# Nanobody design against gamma-glutamyl-gamma-aminobutyrate hydrolase

The target is gamma-glutamyl-gamma-aminobutyrate hydrolase from Pseudomonadota.

Target sequence: MAFKPLIGVTACVKEIGLHPYHISGDKYLRAVSTAAQGLPVILPSLADLSENQQLLAQLDGLLFTGSPSNVEPFHYQGPDSEPGTAHDPQRDATTLPLLRAAIAAGVPVLGICRGFQEMNVAFGGSLHQKVHELPGYLDHREADHPDLAVQYAPAHAVRVQAGGVFQALDLPQEFQVNSIHSQGIDRLAPGLRAEALAPDGLIEAVSVQHSTAFALGVQWHPEWQVLSNPVYLRIFQAFGDACRQRAAQRNGH

Starting nanobody, numbered sequentially along the chain: QVQLQESGGGLVQAGGSLRLSCAASGHTFSIPTMGWFRQAPGKEREFVGAIRWIGGTTSYADSVKDRFTISRDNAKNTVYLEMNNLKPEDTAVYYCAAANARMGRGLPPRLVNYWGQGTQVTVSS

A model of the two together, with the target as the first chain:
């Protein structure tokens, strides 16, 4: 049976008018549907840790989306955020334990931008809150321009680490990526492997060492116009393939 | 190809002031980061300061902060370095630098795409 894998997509909690909503960006849902060829479902950020194993038993993969909000620094013993910094405490309380549970259960994981940062924090790493304030680093934030095509345009190269995930995917040793983030990895978590570096040395991709399933995080946005970028497409295809493997195993049960 | 041409160097007494200019020509539109480096005899080239095209955000080496000011005329593709309260240790060849990358703070030499030929600044005691 040609069963589409069921892929959970994380949500942010956002107030619209007087009410909180649990939302995921359209681009992530479309990338799951078209490039990964999966069936996306939005997972609310309700922080119900007792339900993680039951939830994961029903899923074939997880995508941890980007977001304009920052992970709260207490999760990585960082300094207090500057006043006015956007946070999403329900997302943090949901995604951080879900990442740990998903990796332990062998559920394929793709983390994008904030989701990449959450992978590092979930396994004990730390973040720079404002990479653009560090001496000698690129400004990794989007261009100050109203057009999304300009904001998401390729911003810098990344260099792939030898013997890693991207080399195994037959991707070039160096390729261009977009860049739309203030935070970046400070201390890499134990148990993660750096998979790609920006020209300023910032870690731009990680994988989980010794994971039984696909577990990759990237700091750029491969979901952006994914079908038009061979590198971004290859990443989502590899994630989709891992999700189909789990779907086949789960249904053969 | 971008070409950078410095001018305004010379001899000045300690405590004096100089203004350096760097005109960019060629394929120059919207160079995201421009800046200044200097190299004293027998020393490595060191960062002085940088300025971004958009927003005009500046950054400076600690040794020149509050004495040097970088400004940029984007219509002329020209960056300036106003040097005040000059000291003998400011004596160096000053190089204009341009990077295709948008820098947050500072400008490492390895990220510079284009260098000027340099202009000598000499500060006498």
């Amino acid at each position: 049976m040609a069963f589409k894998p069921l892929i959970g997509v994380t949500a942010c909690v956002k107030e619209i008018g007087l009410h909180p909503y649990h939302i995921s960006g359209d681009k992530y849902l479309r990338a799951v549907s078209t490039a990964a060829q999966g069936l996306p479902v939005i997972l609310p950020s309700l922080a119900d840790l007792s339900e993680n194993q039951q939830l994961l038993a029903q899923l074939d993969g997880l995508l941890f989306t980007g977001s304009p909000s920052n992970v709260e620094p207490f999760h990585y013993q960082g300094p207090d955020s500057e006043p006015g910094t956007a946070h999403d405490p329900q997302r943090d309380a949901t995604t951080l334990p879900l990442l740990r549970a998903a990796i332990a259960a062998g559920v394929p994981v793709l983390g994008i931008c904030r989701g990449f940062q959450e992978m590092n924090v979930a396994f004990g790493g730390s973040l720079h809150q404002k990479v653009h304030e560090l001496p000698g680093y690129l400004d990794h934030r989007e261009a100050d321009h109203p057009d999304l095509a300009v904001q998401y345009a390729p911003a810098h190269a990344v260099r792939v680490q030898a013997g890693g995930v991207f080399q195994a995917l037959d991707l070039p040793q160096e390729f261009q990526v977009n860049s739309i983030h203030s935070q970046g990895i400070d201390r890499l978590a134990p148990g993660l492997r750096a998979e790609a570096l920006a020209p300023d040395g910032l870690i731009e991709a990680v994988s989980v060492q010794h994971s039984t399933a696909f577990a990759l995080g990237v700091q750029w946005h491969p979901e952006w116009q994914v079908l038009s970028n061979p590198v971004y497409l290859r990443i989502f295809q590899a994630f989709g393939d891992a999700c189909r493997q789990r779907a086949a195993q789960r249904n053969g049960h | 190809q971008v070409q950078l041409q410095e001018s305004g160097g010379g001899l000045v007494q300690a405590g004096g002031s100089l203004r350096l200019s760097c005109a960019a020509s060629g394929h120059t539109f919207s160079i995201p980061t421009m800046g200044w480096f200097r190299q004293a005899p027998g020393k490595e080239r060191e960062f002085v300061g940088a300025i971004r095209w958009i927003g005009g955000t500046t950054s400076y080496a600690d040794s020149v902060k509050d004495r040097f000011t970088i400004s940029r005329d984007n219509a002329k593709n020209t960056v300036y370095l106003e040097m005040n309260n000059l000291k003998p240790e400011d004596t160096a060849v000053y190089y204009c630098a341009a990077a295709n990358a948008r820098m947050g703070r500072g400008l490492p030499p390895r990220l510079v795409n284009y260098w000027g030929q340099g202009t000598q600044v000499t500060v006498s005691s």

All structures and binding effects described here are predicted by computer, not measured in a laboratory.

## Lysine in place of Arg105

In the binder's CDR3 loop, Arg105 rests against the target's Glu133 and Pro135 and makes a backbone-to-backbone hydrogen bond with Gly136. Does predicted binding go down with lysine here?

No, it stays about level. Lysine loses the Pro135 contact but keeps the others, probably because it is also long, flexible and positive. The starting design remains the baseline.

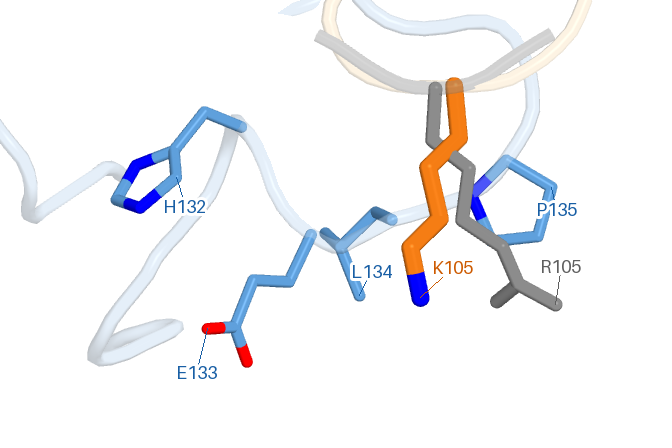
Lysine (orange) in place of Arg105 (gray), with the target's His132, Glu133, Leu134 and Pro135 in blue. Throughout, dashed lines are the polar contacts of just the one model drawn; the text follows the consensus of the predictions, so the two can differ.

## Histidine in place of Arg110

The binder's Arg110, in CDR3, only grazes the target's Pro199 and Asp200. If histidine here were the only difference from the baseline, would predicted binding remain the same?

Yes, roughly. Histidine just brushes Pro199, and the arginine apparently has little to lose in this pose. The replacement is not kept.

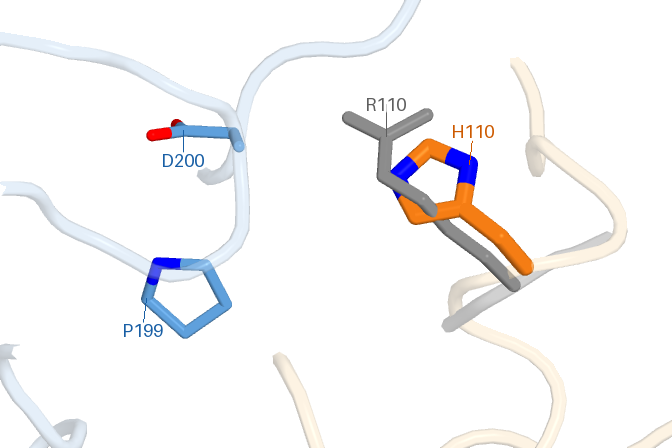
Histidine in place of Arg110, with the target's Pro199 and Asp200.

## Serine in place of Met103

Consider serine in place of the binder's Met103, a CDR3 residue lying against the target's Gly136, Tyr137 and Leu138. Does it raise, lower or preserve predicted binding?

It raises it. Serine itself only skims the target's Asp139, but the interface shifts. The binder's Arg52 now packs against Asp139, and its Ile54 against Ala143 and His145. Meanwhile, Arg102 loses a hydrogen bond to the Asp139 backbone, Gly104 loses its backbone bond with Tyr137, and Arg105 leaves Pro135.

Removing the bulky methionine may let CDR2 settle closer to the target. This variant becomes the baseline.

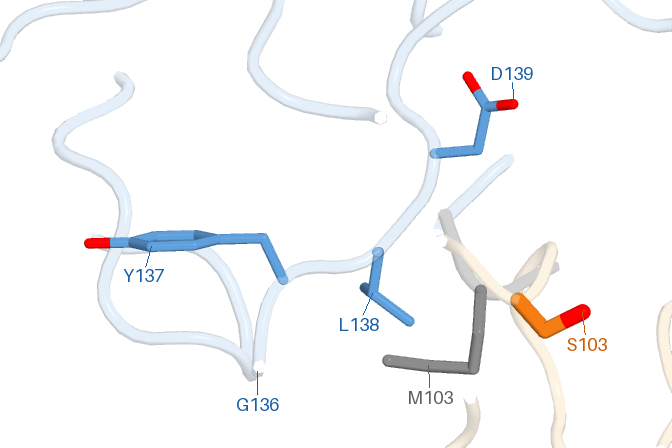
Serine in place of Met103, with the target's Gly136, Tyr137, Leu138 and Asp139.

## Tyrosine in place of Arg105

In the new baseline, the binder's Arg105 lies against the target's Glu133 and hydrogen-bonds to its backbone. Does predicted binding fall with tyrosine here?

Yes, sharply, and no reliable bound structure emerges. A rigid, neutral ring is probably a poor substitute for a flexible, positive chain beside a glutamate. The baseline stands.

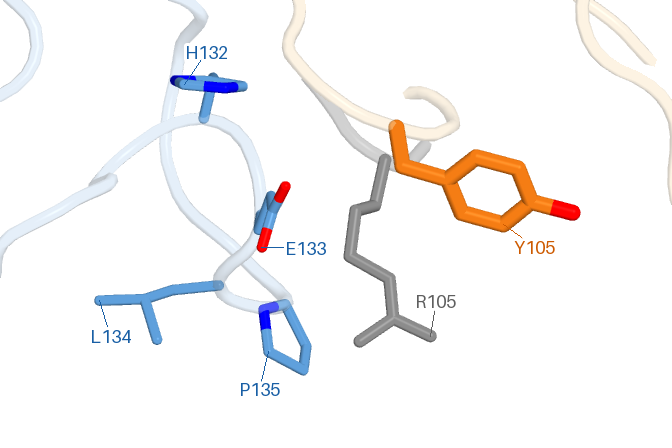
Tyrosine in place of Arg105, with the target's His132, Glu133, Leu134 and Pro135.

## Serine in place of Arg102

The binder's Arg102, in CDR3, pairs backbone to backbone with the target's Asp139. It also hydrogen-bonds to the backbones of Arg141 and Ser179 and packs against Glu142 and Ala143. With serine as the only change, would predicted binding hold steady?

No, it would drop greatly, leaving the binder's placement uncertain. Serine is presumably too short to span these partners and lacks arginine's guanidinium tip, which can donate hydrogen bonds in several directions. Arg102 stays.

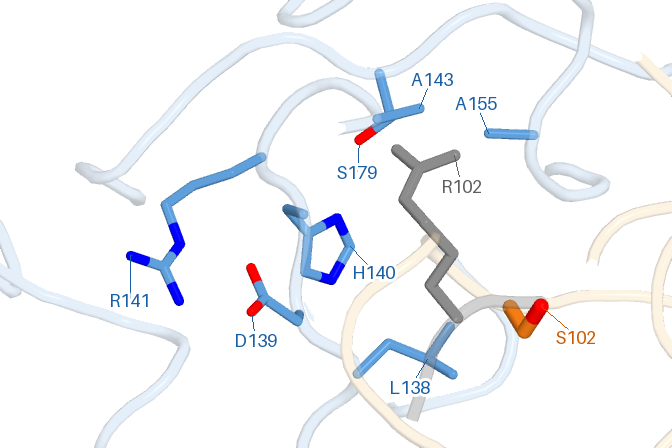
Serine in place of Arg102, with target residues including Asp139, Arg141, Ala143 and Ser179.

## Tryptophan in place of Arg105

Consider tryptophan in place of the binder's Arg105, which packs and hydrogen-bonds at the target's Glu133. Is predicted binding raised, lowered or preserved?

It is lowered a great deal, and the complex cannot be modelled with confidence. As with tyrosine, aromatic bulk, lost charge or both may be responsible. The variant is set aside.

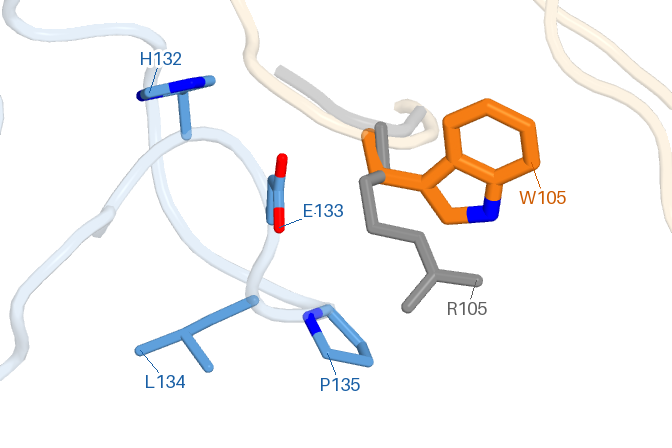
Tryptophan in place of Arg105, with the target's His132, Glu133, Leu134 and Pro135.

## Lysine in place of Arg102

The binder's Arg102 links the target's Asp139, Arg141 and Ser179 through hydrogen bonds and leans on Glu142 and Ala143. Does predicted binding go down with lysine instead?

Yes, by a wide margin, with no dependable binding position. Lysine keeps the charge and much of the length, which suggests that arginine's flat, branched tip is what matters. The baseline is unchanged.

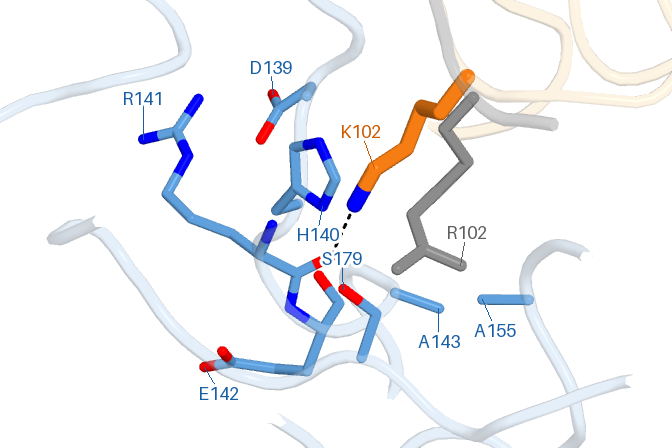
Lysine in place of Arg102, with target residues including Asp139, Arg141, Glu142, Ala143 and Ser179.

## Asparagine in place of Gly55

The binder's Gly55, in CDR2, makes only glancing contact with the target's Asp144. If asparagine were the sole difference, would predicted binding stay the same?

No, it would fall steeply, and no trustworthy arrangement of the complex appears. So slight a contact does not explain this. The loop may need glycine's small size or its freedom to adopt unusual backbone angles. Gly55 is retained.

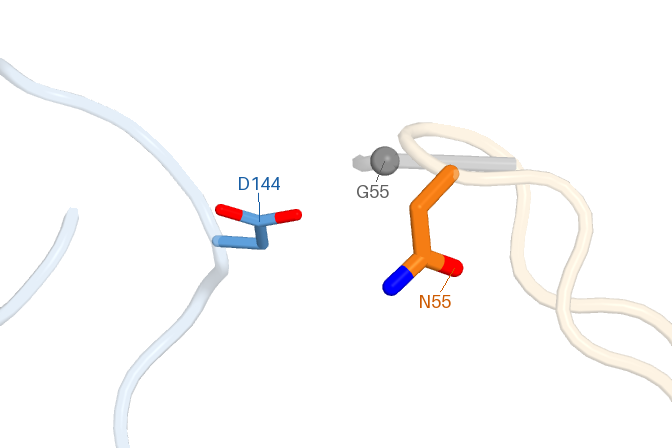
Asparagine in place of Gly55, with the target's Asp144.

## Tyrosine in place of Arg110

Consider tyrosine in place of the binder's Arg110, which in this baseline hydrogen-bonds to the backbones of the target's Gly136 and Pro199. Does predicted binding rise, fall or hold?

It falls a long way, with no convincing bound structure. Tyrosine probably cannot bridge those backbone groups and may crowd the site. Histidine was tolerated, but it is smaller and was tried before Arg110 made these bonds. The baseline keeps its arginine.

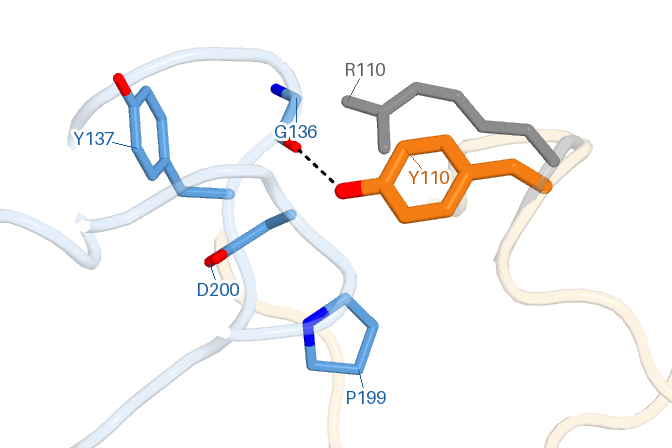
Tyrosine in place of Arg110, with the target's Gly136, Tyr137, Pro199 and Asp200.

## Asparagine in place of Gly106

The binder's Gly106, in CDR3, has no consistent contact with the target. Does predicted binding go down with asparagine here?

No, it goes up. Asparagine packs against the target's Pro135 and hydrogen-bonds to the Gly136 backbone, while the binder's Arg105 gains a backbone-to-backbone bond with His132. A compact amide seems well suited to this exposed target backbone and may steady the neighboring part of CDR3. The new baseline carries both Ser103 and Asn106.

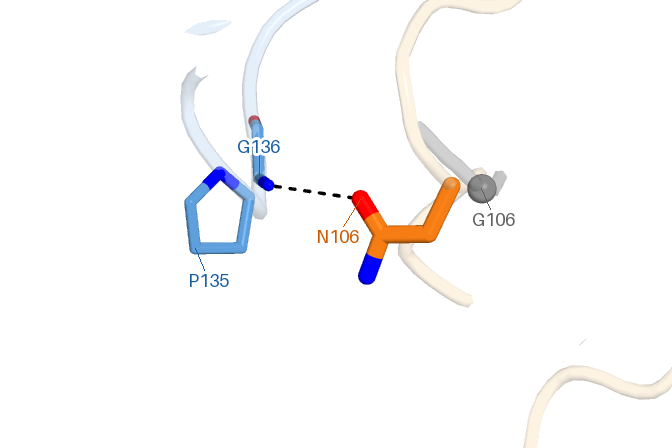
Asparagine in place of Gly106, with the target's Pro135 and Gly136.

## Aspartate in place of Gly55

The binder's Gly55 still lies just within reach of the target's Asp144. If aspartate here were the only change, would predicted binding remain the same?

No, it would decrease greatly. Aspartate also just grazes Asp144, but the binder's Arg52 loses its packing against Asp139, and its Arg102 loses packing against Glu142 and Ala143. Repulsion between the aspartates could contribute, yet neutral asparagine fared badly too, so losing glycine's size or flexibility is the likelier shared cause. The variant is dropped.

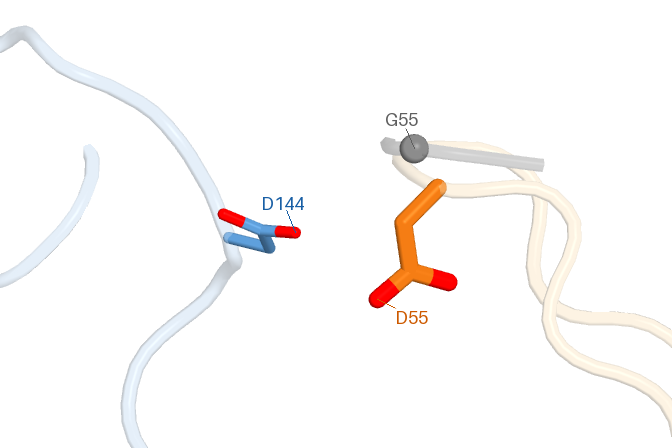
Aspartate in place of Gly55, with the target's Asp144.

## Lysine in place of Arg102, with Asn106 present

Consider lysine at position 102 of the current baseline, where the binder's arginine still bonds to the target's Asp139, Arg141 and Ser179 and rests against Glu142 and Ala143. Does it raise, lower or preserve predicted binding?

It lowers it greatly, though this time the contacts can be modelled. Lysine keeps the backbone pairing with Asp139, packs against that residue, and hydrogen-bonds to the Arg141 and Glu142 backbones. The Ser179 bond and the packing against Glu142 and Ala143 disappear, again suggesting a need for arginine's broad tip. Arg102 stays.

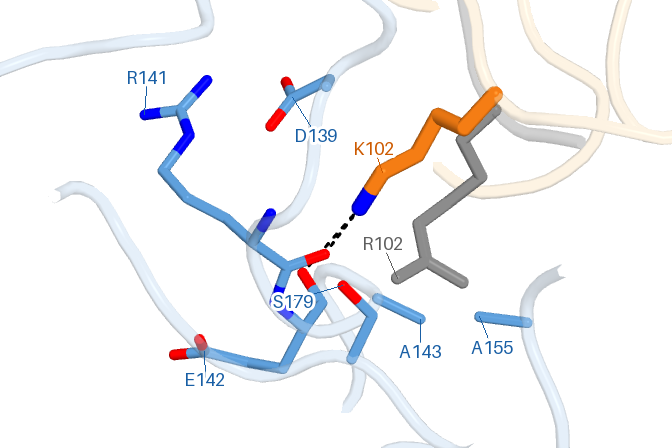
Lysine in place of Arg102, with target residues including Asp139, Arg141, Glu142, Ala143 and Ser179.

## Lysine in place of Arg105, with Ser103 and Asn106 present

The binder's Arg105 now pairs backbone to backbone with the target's His132, hydrogen-bonds to the Glu133 backbone, and lies against Glu133 and Leu134. Does predicted binding decline with lysine?

No, it stays about level. Lysine gives up the Glu133 hydrogen bond, keeps the other contacts and adds packing against Pro135. Either flexible, positive side chain seems to serve here. The baseline is unchanged.

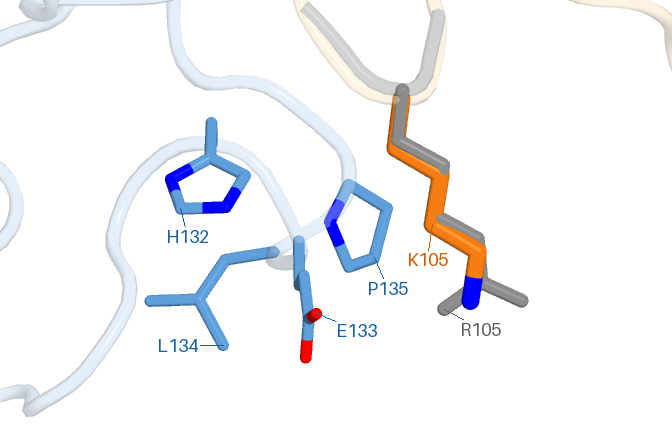
Lysine in place of Arg105, with the target's His132, Glu133, Leu134 and Pro135.

## Tryptophan in place of Gly104

The binder's Gly104, in CDR3, lightly touches the target's His132, Tyr137, Leu138 and Asp139. With tryptophan as the only difference, would predicted binding be unchanged?

No, it would be far weaker, and the binder cannot be placed reliably. A glycine hemmed in by these neighbors probably leaves no room for a large ring system. Gly104 is kept.

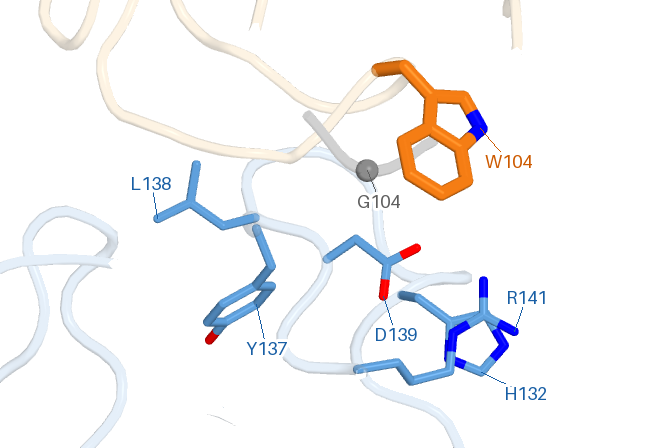
Tryptophan in place of Gly104, overlaid on the baseline's pose, with the target's His132, Tyr137, Leu138, Asp139 and Arg141.

## Serine in place of Leu111

Consider serine in place of the binder's Leu111, a CDR3 residue nestled against the target's Leu138, Pro199 and Asp200. Does predicted binding rise, fall or hold?

It falls substantially. Serine keeps only the Leu138 contact. Elsewhere, the binder's Pro108 gains packing against Tyr137, while its Ile54 loses His145. Leucine's larger, nonpolar side chain probably fills the space between Leu138 and Pro199 as serine cannot. Leu111 stays.

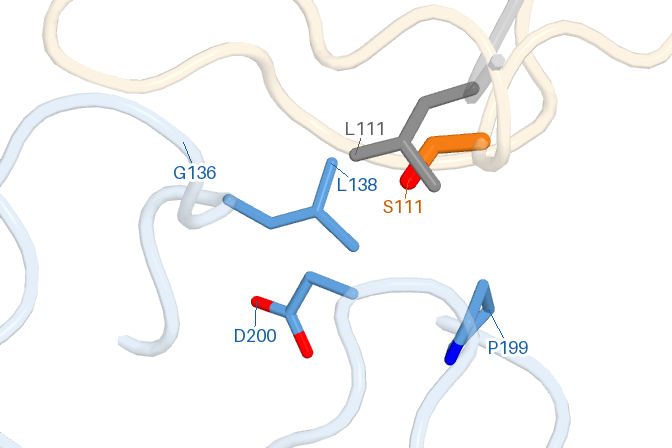
Serine in place of Leu111, with the target's Gly136, Leu138, Pro199 and Asp200.

## The resulting design

The best design has serine in place of Met103 and asparagine in place of Gly106. It is predicted to bind far better than the starting nanobody, with a confidently modelled interface.

Final sequence: QVQLQESGGGLVQAGGSLRLSCAASGHTFSIPTMGWFRQAPGKEREFVGAIRWIGGTTSYADSVKDRFTISRDNAKNTVYLEMNNLKPEDTAVYYCAAANARSGRNLPPRLVNYWGQGTQVTVSS

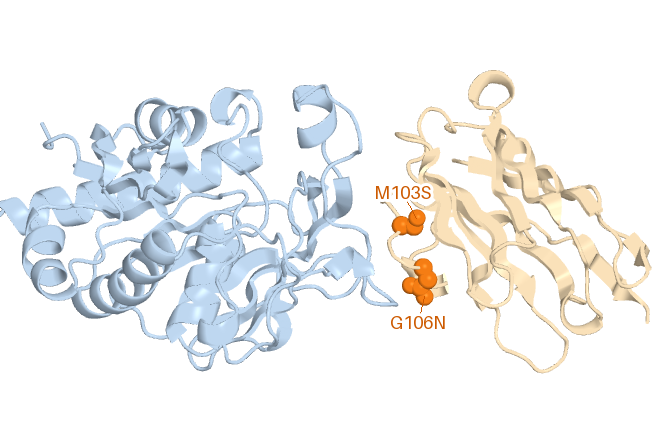
The whole final complex, with the target in pale blue, the binder in pale orange, and the changed side chains, Ser103 and Asn106, as orange spheres.

## What this target wants from a binder

The predictions favor a binder whose CDR3 follows the target's His132 to Ala143 stretch, hydrogen-bonding to its backbone. On the binder, they favor arginine at 102 to reach Arg141 and Ser179, arginine or lysine at 105 beside Glu133, and asparagine at 106 against Pro135 and Gly136. Small serine is preferred to methionine at 103. Nonpolar leucine suits 111, between the target's Leu138 and Pro199, and arginine is preferred to tyrosine at 110.

In the modelled CDR2, Arg52 forms a salt bridge with the target's Asp139, despite the like charge of Arg141 nearby, and Ile54 packs against Ala143 and His145. In CDR3, Ala101 and Pro108 rest against the target's Leu138 and Gly136, respectively. None of these binder positions was varied, so their preferences are untested.

The predictions argue against aromatic rings at 105, serine or even lysine at 102, and serine at 111. They also favor keeping the binder's Gly55 and Gly104, where contact is light but every replacement tried brings a large predicted loss.